Interviewer: The target is an NlpC/P60 domain-containing protein from an unclassified Endozoicomonas: MQPLQDDQTSKALLKPATVVPCTTESDQPAQWKLEFCQYKATMMLGTGELKFFPFILNGEIYHRINRFTGCNSVSRSDEVLLENFTERQAEKNNLIKRRLSDVITKGFKNVCIVLDKDTKEPIKGVCHDFAYYLSLGLSNFESPRYDHDAFFESLPNIKVIEFTGEQDLRFGDIVQITEQPACVEHKPLVYHSVVYIGDGKYISKISELDIYFQDLESILDTTEARKKGRLRVIRETDTL

The starting design is a 66-residue minibinder: MTKDELIRALIVFLLKNYHVDALMVRNVAKRNFTKEEIQALLDSNDPKEVKRYFKERGYAEVIAKQ

Predicted structure:
Amino acid sequence: MQPLQDDQTSKALLKPATVVPCTTESDQPAQWKLEFCQYKATMMLGTGELKFFPFILNGEIYHRINRFTGCNSVSRSDEVLLENFTERQAEKNNLIKRRLSDVITKGFKNVCIVLDKDTKEPIKGVCHDFAYYLSLGLSNFESPRYDHDAFFESLPNIKVIEFTGEQDLRFGDIVQITEQPACVEHKPLVYHSVVYIGDGKYISKISELDIYFQDLESILDTTEARKKGRLRVIRETDTL
Amino acid sequence: MTKDELIRALIVFLLKNYHVDALMVRNVAKRNFTKEEIQALLDSNDPKEVKRYFKERGYAEVIAKQ
């Protein structure tokens, strides 16, 4: 992995040429390496600040993946290469990498149908829905408004695991921020869901808005979860 | 009930009636609504009134249109 520090320091006044890989119309898609800037940027939300990592695709810096169109300089025929520094589950990782590439090239709204639980009509989807698409491969499903545990119980091969540290995460794990219950009888609310993509990086859809890359510190700040939040892990288990 | 407990109840109430982002509801209510306002919204037991109040206070985006 080449660190992005050389690109973010005060070197090179010109961006690399905005050369879209000029594929020769072969049957192989062009590939782009996903790289992260070494600094974080800040965006103001109506409810506070969002801190995130800008990223680089084909020499262009992006702040976010647009939910409708993805990243404009990456064509729909391209494939985004994501290096996985912490995973050895090649087949599962390849499926997740492909879904991420599809989101980058096509936009989330073009690859996943999220349905209203009551009306069965398509809706925009929120952080949880994106995480369930990316990590679990669900591309047409009813959004589980508040009872996420019942949703997971309806799915094969899903485990809800206690968060024991970033070192124990696997590529593709969903990390959920929950609130401690007021008493033993009540299930905790799930406030946010992000997907771990290795090397201390997470991908996060912010409400019905766009998709950002963050680290755990930024996620905990954005969600105000440092003191009162609990974390849990949603992991797809292997089929025997 | 504490303000945090009322906010939790408000989130559950809204999630039963609308597709909302629980985090945005919590942050808006915690920062901008009083305990008494939240109690009044819950006492109304009317999802349309709660949605109207969020819009009136400038937070229409929190309760997205279905």
């Amino acid at each position: 992995m080449q660190p992005l520090q050389d690109d973010q320091t005060s070197k090179a006044l010109l961006k690399p040429a905005t050369v879209v890989p000029c594929t020769t119309e072969s049957d192989q898609p062009a590939q782009w390496k996903l790289e992260f800037c070494q600094y974080k940027a800040t965006m103001m939300l109506g409810t506070g600040e969002l801190k995130f990592f800008p990223f680089i695709l084909n020499g262009e810096i992006y702040h976010r993946i647009n939910r409708f169109t993805g990243c404009n300089s990456v064509s729909r025929s391209d494939e985004v290469l994501l290096e996985n520094f912490t995973e050895r589950q090649a087949e599962k990782n390849n499926l997740i990498k492909r879904r991420l590439s599809d989101v980058i090239t096509k936009g989330f709204k073009n690859v996943c149908i999220v349905l209203d639980k009551d009306t069965k009509e398509p809706i925009k989807g929120v952080c949880h829905d994106f995480a369930y698409y990316l990590s679990l491969g669900l591309s047409n499903f009813e959004s589980p408004r508040y009872d996420h545990d019942a949703f997971f119980e309806s799915l094969p091969n899903i485990k809800v695991i206690e968060f024991t540290g970033e070192q124990d995460l696997r590529f593709g794990d969903i990390v959920q921020i929950t609130e401690q219950p007021a008493c033993v009888e009540h299930k905790p609310l799930v406030y946010h869901s992000v997907v771990y993509i290795g090397d201390g990086k997470y991908i996060s859809k912010i409400s019905e808005l766009d998709i950002y890359f963050q680290d755990l510190e930024s996620i905990l700040d954005t969600t105000e979860a440092r003191k009162k939040g609990r974390l849990r892990v949603i992991r797809e288990t292997d089929t025997l | 009930m504490t303000k945090d407990e009322l906010i939790r109840a408000l989130i559950v109430f809204l999630l039963k009636n609308y597709h909302v982002d629980a985090l945005m509801v919590r942050n808006v209510a915690k920062r901008n609504f009083t305990k008494e306002e939240i109690q009044a919204l819950l006492d109304s037991n009317d999802p349309k009134e709660v949605k109207r109040y969020f819009k009136e206070r400038g937070y229409a985006e929190v309760i997205a249109k279905q």

How does it sit?

Designer: All structures and binding effects here are computed, not measured. The binder's first helix lies against target Leu189, Tyr191 and Tyr146. The following loop reaches target Ile123 and Ser207, and the second helix runs from target Tyr191 toward Thr223, Glu224 and Thr47.

Interviewer: What happens with methionine in place of Arg8 and serine in place of Leu23?

Designer: Arg8 forms a salt bridge with target Glu179 and touches Leu189, while Leu23 rests on target Tyr191 and Thr223. The mutant is predicted to bind far more weakly, with no reliable placement. Losing a charge pair, a nonpolar contact or both could explain it.

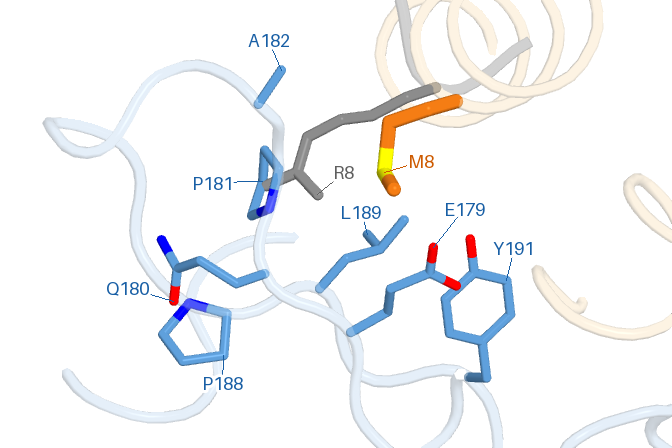
Methionine in place of Arg8 near target Glu179 and Leu189, with the old side chain gray, the new orange and target residues blue. These views use one predicted model apiece and draw its polar contacts as dashes; the text follows the consensus of the predictions, so the two can differ.

Interviewer: And glutamine in place of Ile11, with aspartate in place of Asn17?

Designer: Ile11 lies against target Leu189 and Tyr191; Asn17 grazes target Arg145. The predicted loss is large, and the pose uncertain. A polar amide probably suits that hydrophobic patch poorly.

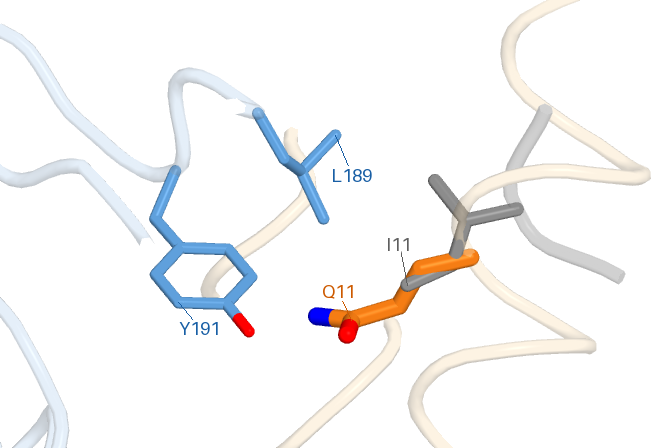
Glutamine in place of Ile11, beside target Leu189 and Tyr191.

Interviewer: Take alanine in place of Arg8, tyrosine in place of Leu15, and arginine in place of both Lys16 and Lys30.

Designer: Arg8 pairs with target Glu179 and Lys30 with target Glu224. Leu15 and Lys16 touch target Tyr146, and Lys16 makes a backbone hydrogen bond to target Arg145. This mutant is predicted to bind more weakly. Arg30 keeps its pairing, Arg16 trades its contacts for a salt bridge to target Glu185, and Tyr15 meets target Arg145 and Tyr146. Ala8 only brushes the surface, so the missing Glu179 bridge is a plausible cost.

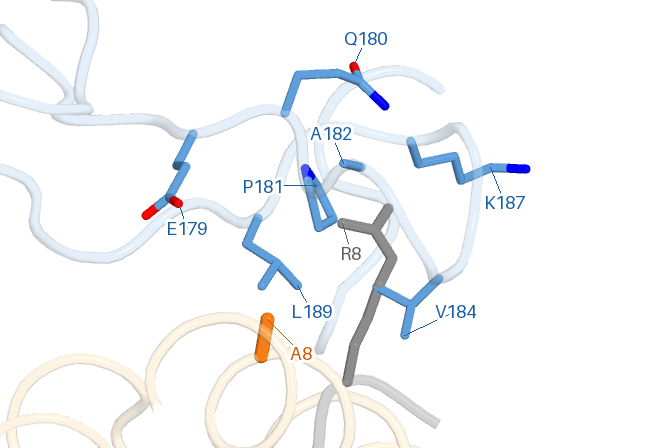
Alanine in place of Arg8, near target Glu179, Val184 and Leu189.

Interviewer: What about glutamine in place of Leu15, histidine in place of Arg31 and tyrosine in place of Ala64?

Designer: Leu15 contacts target Tyr146, Arg31 bonds to target Glu224 and the Thr47 backbone, and Ala64 skims target Glu208. A large predicted loss follows, without a dependable pose. Glutamine is less hydrophobic than leucine, and histidine is shorter than arginine and mostly uncharged; either might matter.

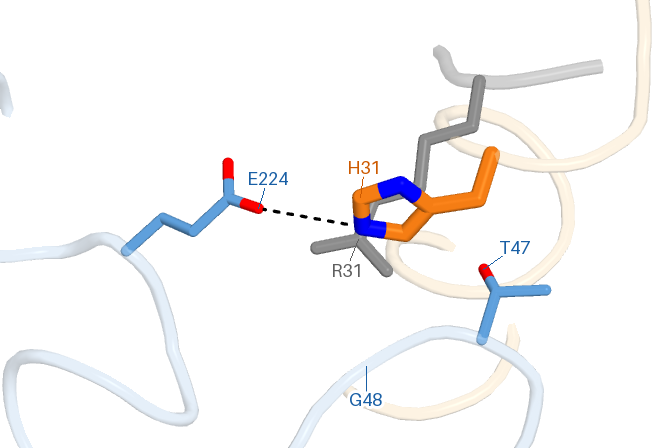
Histidine in place of Arg31, near target Thr47 and Glu224.

Interviewer: Suppose we put methionine in place of Asp4, glutamine in place of Leu23 and lysine in place of Arg26.

Designer: Asp4 pairs with target Lys228. Leu23 and Arg26 flank target Tyr191 and reach Thr223, Arg26 through a hydrogen bond to its backbone. Predicted binding is much weaker, and the placement unclear. The mutant drops a salt bridge and puts a polar group against an aromatic ring, both possible costs.

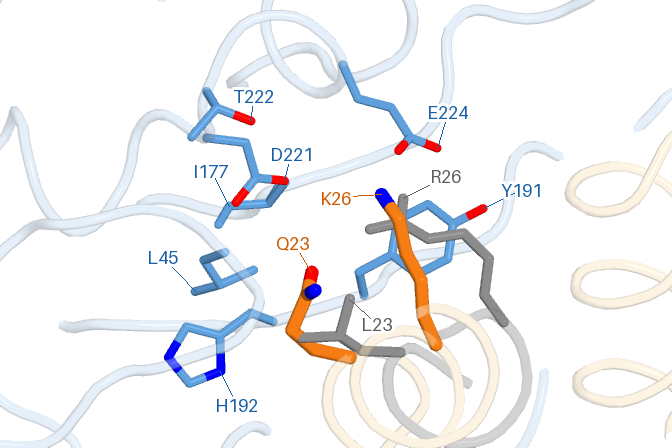
Glutamine in place of Leu23 and lysine in place of Arg26, near target Tyr191.

Interviewer: How about valine in place of Leu15, serine in place of Lys16, glycine in place of Asn17 and arginine in place of Gln66?

Designer: The first three face target Arg145 or Tyr146; Gln66 has no lasting contact. The mutant is predicted to bind far more weakly and finds no convincing pose. Smaller side chains may leave Tyr146 uncovered, and glycine can loosen a helix.

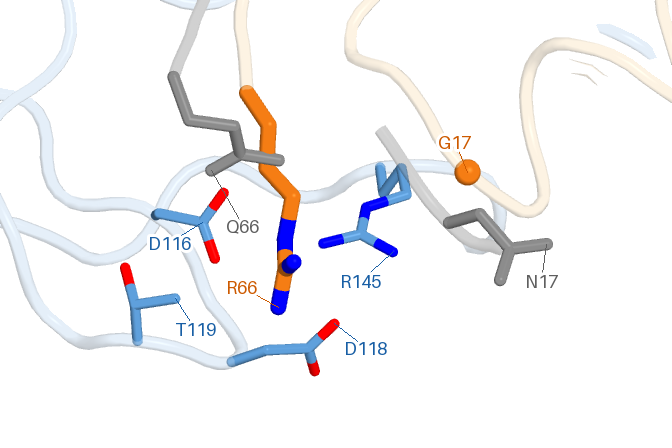
Arginine in place of Gln66 and glycine in place of Asn17, with target Asp116 and Arg145.

Interviewer: And glutamate in place of Ile11, valine in place of Asp21 and methionine in place of Asn27?

Designer: Ile11 covers target Leu189 and Tyr191, Asp21 hydrogen-bonds to target Ser207, and Asn27 touches target Thr47. The result is a large predicted loss, with the pose in doubt. Charge on a hydrophobic patch is a likely burden, and valine's side chain cannot hydrogen-bond.

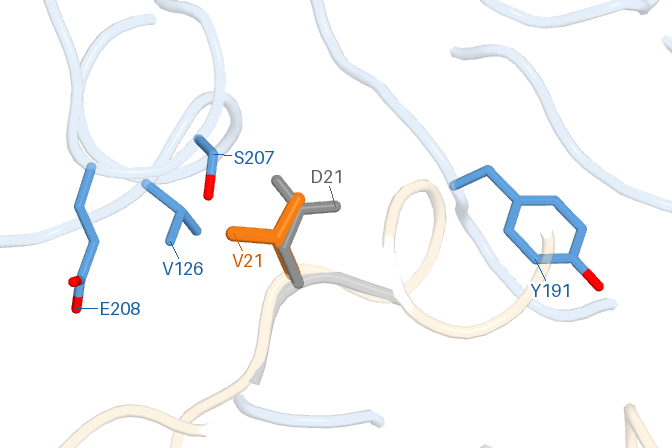
Valine in place of Asp21, overlaid on the earlier pose near target Ser207.

Interviewer: Consider methionine in place of Leu23, histidine in place of both Met24 and Tyr59, and proline in place of Ala64.

Designer: Leu23 meets target Tyr191 and Thr223. Met24 grazes target Thr47 and Ser207, Ala64 grazes target Glu208, and Tyr59 makes no stable contact. This mutant is predicted to bind more tightly and becomes the best design so far. Met23 lies on target Thr222 and Thr223, and Pro64 on target Glu208, while neither histidine holds a contact. Methionine's flexible reach may help, though no single substitution can take the credit.

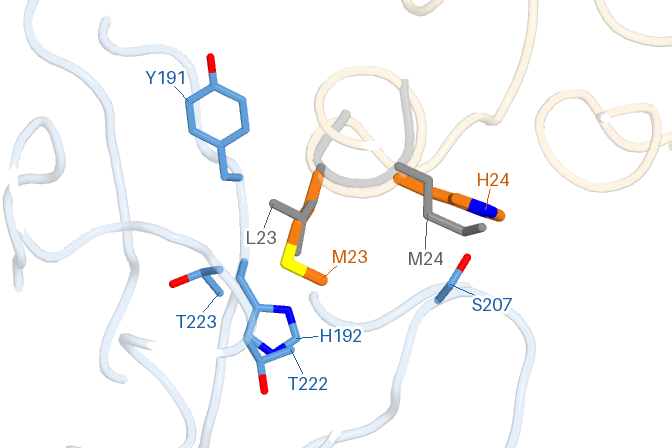
Methionine in place of Leu23 and histidine in place of Met24, near target Ser207, Thr222 and Thr223.

Interviewer: From there, what about glutamate in place of Arg8, lysine in place of Ile11 and phenylalanine in place of Arg31?

Designer: Arg8 still pairs with target Glu179, and Ile11 covers target Leu189 and Tyr191. Arg31 now only brushes target Thr47. The predicted loss is large, leaving no trustworthy pose. Glu8 would probably repel Glu179, and Lys11 brings charge to a nonpolar surface.

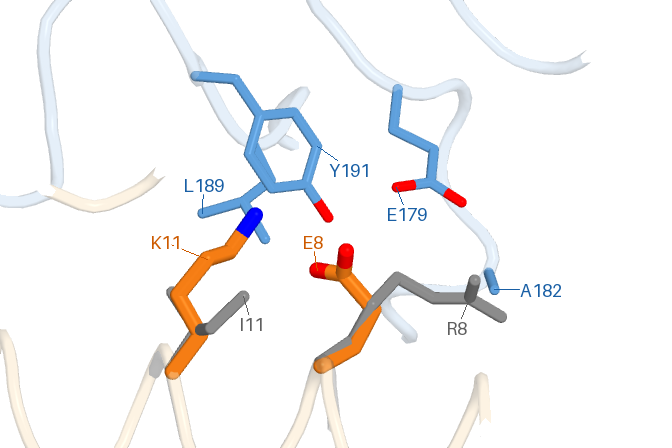
Glutamate in place of Arg8 and lysine in place of Ile11, overlaid on the earlier pose near target Glu179 and Leu189.

Interviewer: And lysine in place of Ile11 with glutamate in place of Tyr18 and aspartate in place of Met23?

Designer: Ile11 and Met23 pack against the target at Leu189 and Tyr191, and at Thr222 and Thr223, respectively; Tyr18 skims target Arg145. Binding is predicted to be far weaker, with no settled placement. Burying charges at those packing sites would likely cost them favorable contact with water.

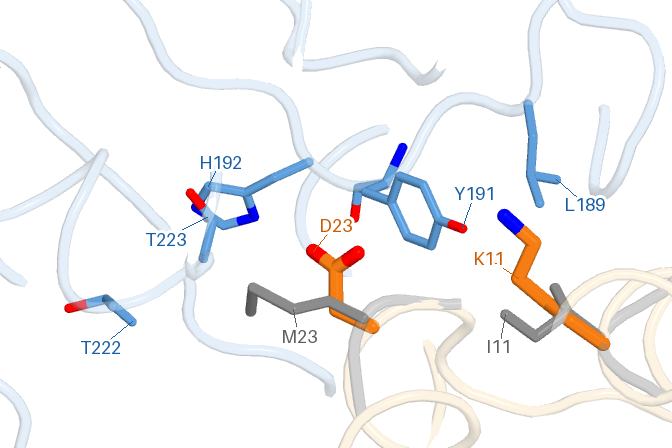
Aspartate in place of Met23 and lysine in place of Ile11, overlaid on the earlier pose near target Leu189 and Thr223.

Interviewer: What of glutamate in place of Leu15, aspartate in place of His19 and methionine in place of Gln66?

Designer: Leu15 leans on target Arg145 and Tyr146, His19 on target Ile123 and Ser143, and Gln66 holds no contact. This brings a large predicted loss and an unreliable pose. Even near an arginine, acids seem poor replacements for side chains that pack.

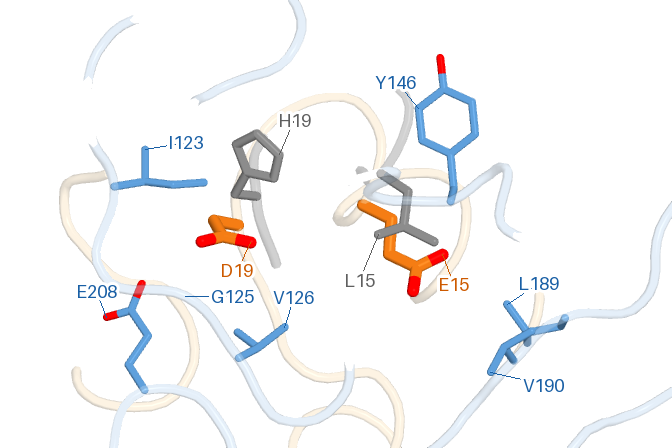
Aspartate in place of His19 and glutamate in place of Leu15, near target Ile123 and Tyr146.

Interviewer: Take histidine in place of both Asn17 and Asn27.

Designer: Asn17 grazes target Arg145, and Asn27 touches target Thr47. The pair gives a predicted gain and is carried forward. His17 still only grazes, but His27 meets target Leu45 and Gly48 and hydrogen-bonds to the Leu45 backbone. The binder shifts, so Met23 reaches target Ile206 and forms a backbone-to-backbone hydrogen bond with target Tyr191, although binder Val12 leaves target Tyr146. His27, able both to pack and to bond, looks the likelier contributor.

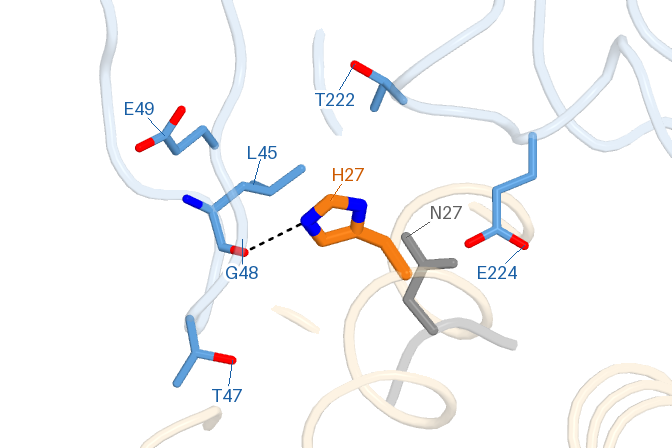
Histidine in place of Asn27, near target Leu45, Thr47 and Gly48.

Interviewer: How about glutamine in place of both Tyr18 and Asp21, serine in place of His19 and tyrosine in place of Met23?

Designer: Tyr18 skims target Arg145. His19 now hydrogen-bonds to target Asp129 and Ser143, Asp21 bonds to the target Ser207 backbone, and Met23 nestles among target His192, Ile206, Thr222 and Thr223. The mutant is predicted to bind much more weakly. Gln21 adds a bond to target His192, but Ser19 keeps only Ser143, Tyr23 loses Ile206 and the backbone bond to target Tyr191, and His27 lets go of target Leu45. The bulky tyrosine may disturb the second helix's fit.

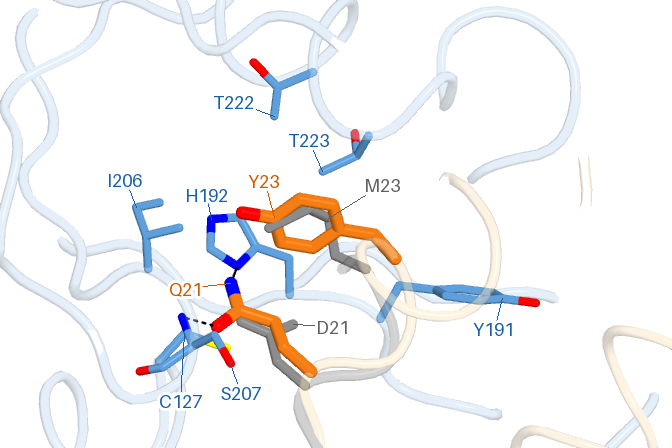
Tyrosine in place of Met23 and glutamine in place of Asp21, near target His192, Ile206 and Ser207.

Interviewer: And arginine in place of Asp21, leucine in place of Met23 and phenylalanine in place of His59?

Designer: Asp21 contacts target Val126, Cys127 and Ser207, Met23 occupies its site by target Ile206, and His59 brushes target Gly46. The predicted loss is large, and the pose unresolved. Leucine was accommodated in the starting design, so I suspect the long, positive Arg21, though leucine may also suit the shifted pose less well.

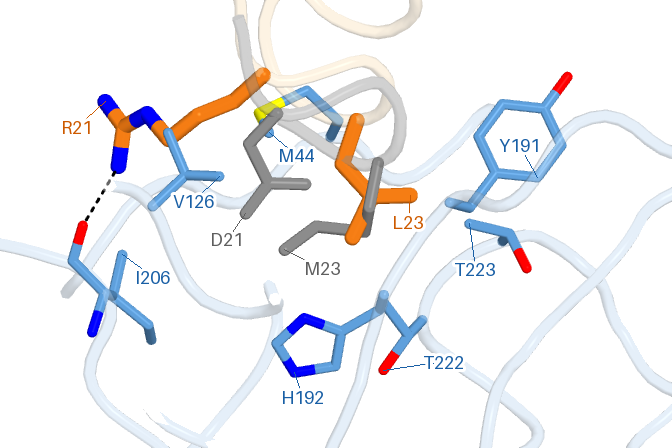
Leucine in place of Met23 and arginine in place of Asp21, near target Val126 and Ile206.

Interviewer: What about phenylalanine in place of Leu15 and serine in place of Ala22?

Designer: Leu15 rests on target Arg145 and Tyr146, and Ala22 on target Tyr191. Far weaker binding is predicted, with no clear placement. Phenylalanine may be too bulky, or serine's hydroxyl unwelcome against the ring.

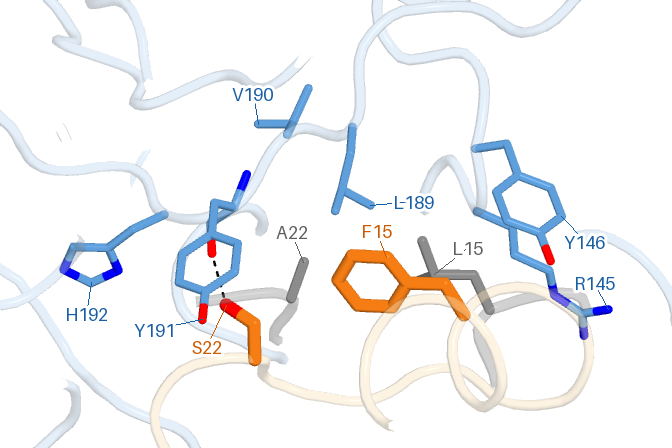
Phenylalanine in place of Leu15 and serine in place of Ala22, near target Tyr146 and Tyr191.

Interviewer: Consider methionine in place of Arg26, phenylalanine in place of Tyr53 and glycine in place of Lys65.

Designer: Arg26 touches target Tyr191 and now pairs with target Glu224; the other two have no lasting contacts. The mutant is predicted to bind more tightly, making it the best design so far. Met26 spreads across target Tyr191, Thr223 and Glu224, Gly65 grazes target Glu208, and Phe53 stays clear. His19 swaps its bond from target Asp129 to Asp116, and Asp21 gains one to target His192. Broader packing may outweigh the lost salt bridge, but the substitutions are not separated.

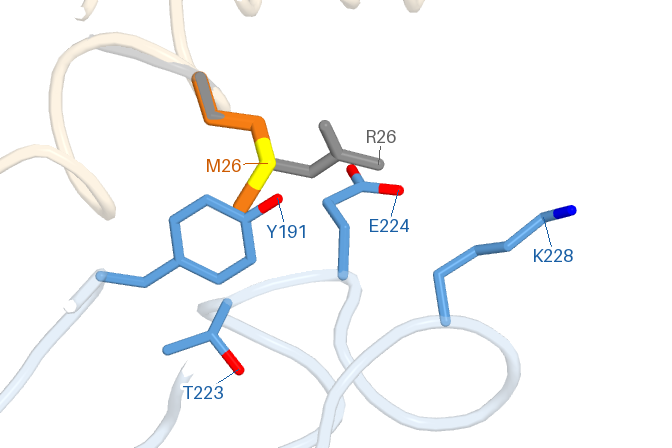
Methionine in place of Arg26, near target Tyr191, Thr223 and Glu224.

Interviewer: And isoleucine in place of Met23, leucine in place of Lys30 and asparagine in place of Val62?

Designer: Met23 holds its site and its backbone bond to target Tyr191, Lys30 lies on target Glu224, and Val62 skims target Ser207. Here the predicted loss is large. Ile23 keeps only target Thr223, Leu30 hardly reaches Glu224, and Asn62 has no stable contact. The binder shifts, losing bonds to target Arg145 and Asp116. Branched isoleucine probably cannot reach in as methionine does.

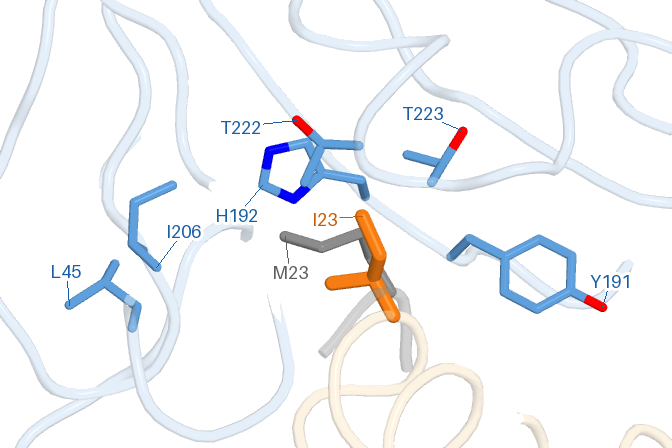
Isoleucine in place of Met23, near target His192, Ile206 and Thr223.

Interviewer: Which design comes out best overall?

Designer: The one that gained Met26, Phe53 and Gly65, on top of His17, Met23, His24, His27, His59 and Pro64. It is predicted to bind far more tightly than the start, with a confidently modelled interface: MTKDELIRALIVFLLKHYHVDAMHVMHVAKRNFTKEEIQALLDSNDPKEVKRFFKERGHAEVIPGQ

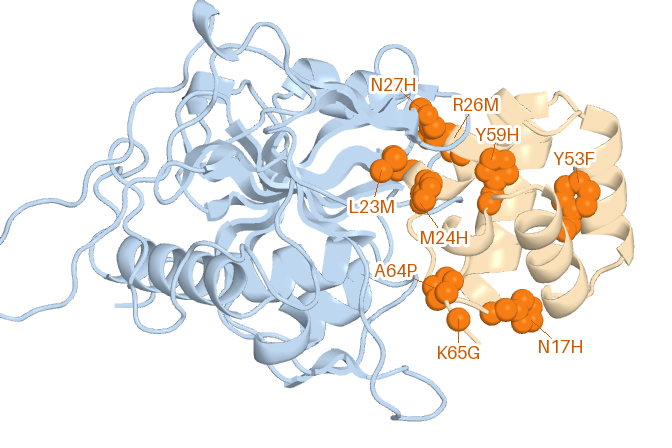
The final complex, target pale blue and binder pale orange, with side chains that differ from the start as orange spheres.

Interviewer: So what does this target want?

Designer: The predictions favor a hydrophobic core: binder Ile11 and Val12 on target Leu189, Leu15 on target Tyr146, and a small Ala22 on target Tyr191. They favor flexible methionines at binder position 23, between target Ile206 and Thr223, and at 26, over target Tyr191.

Around that core, they favor binder Arg8 opposite target Glu179, Asp21 bonding to target His192 and Ser207, and histidines that both pack and bond: His19 by target Asp116 and Ser143, and His27 by target Leu45.

They argue against polar or charged side chains at binder positions 11, 15 and 23, aromatic ones at 15 and 23, and removing the positive charge at 8. Every substitution came with others, so these preferences remain inferences.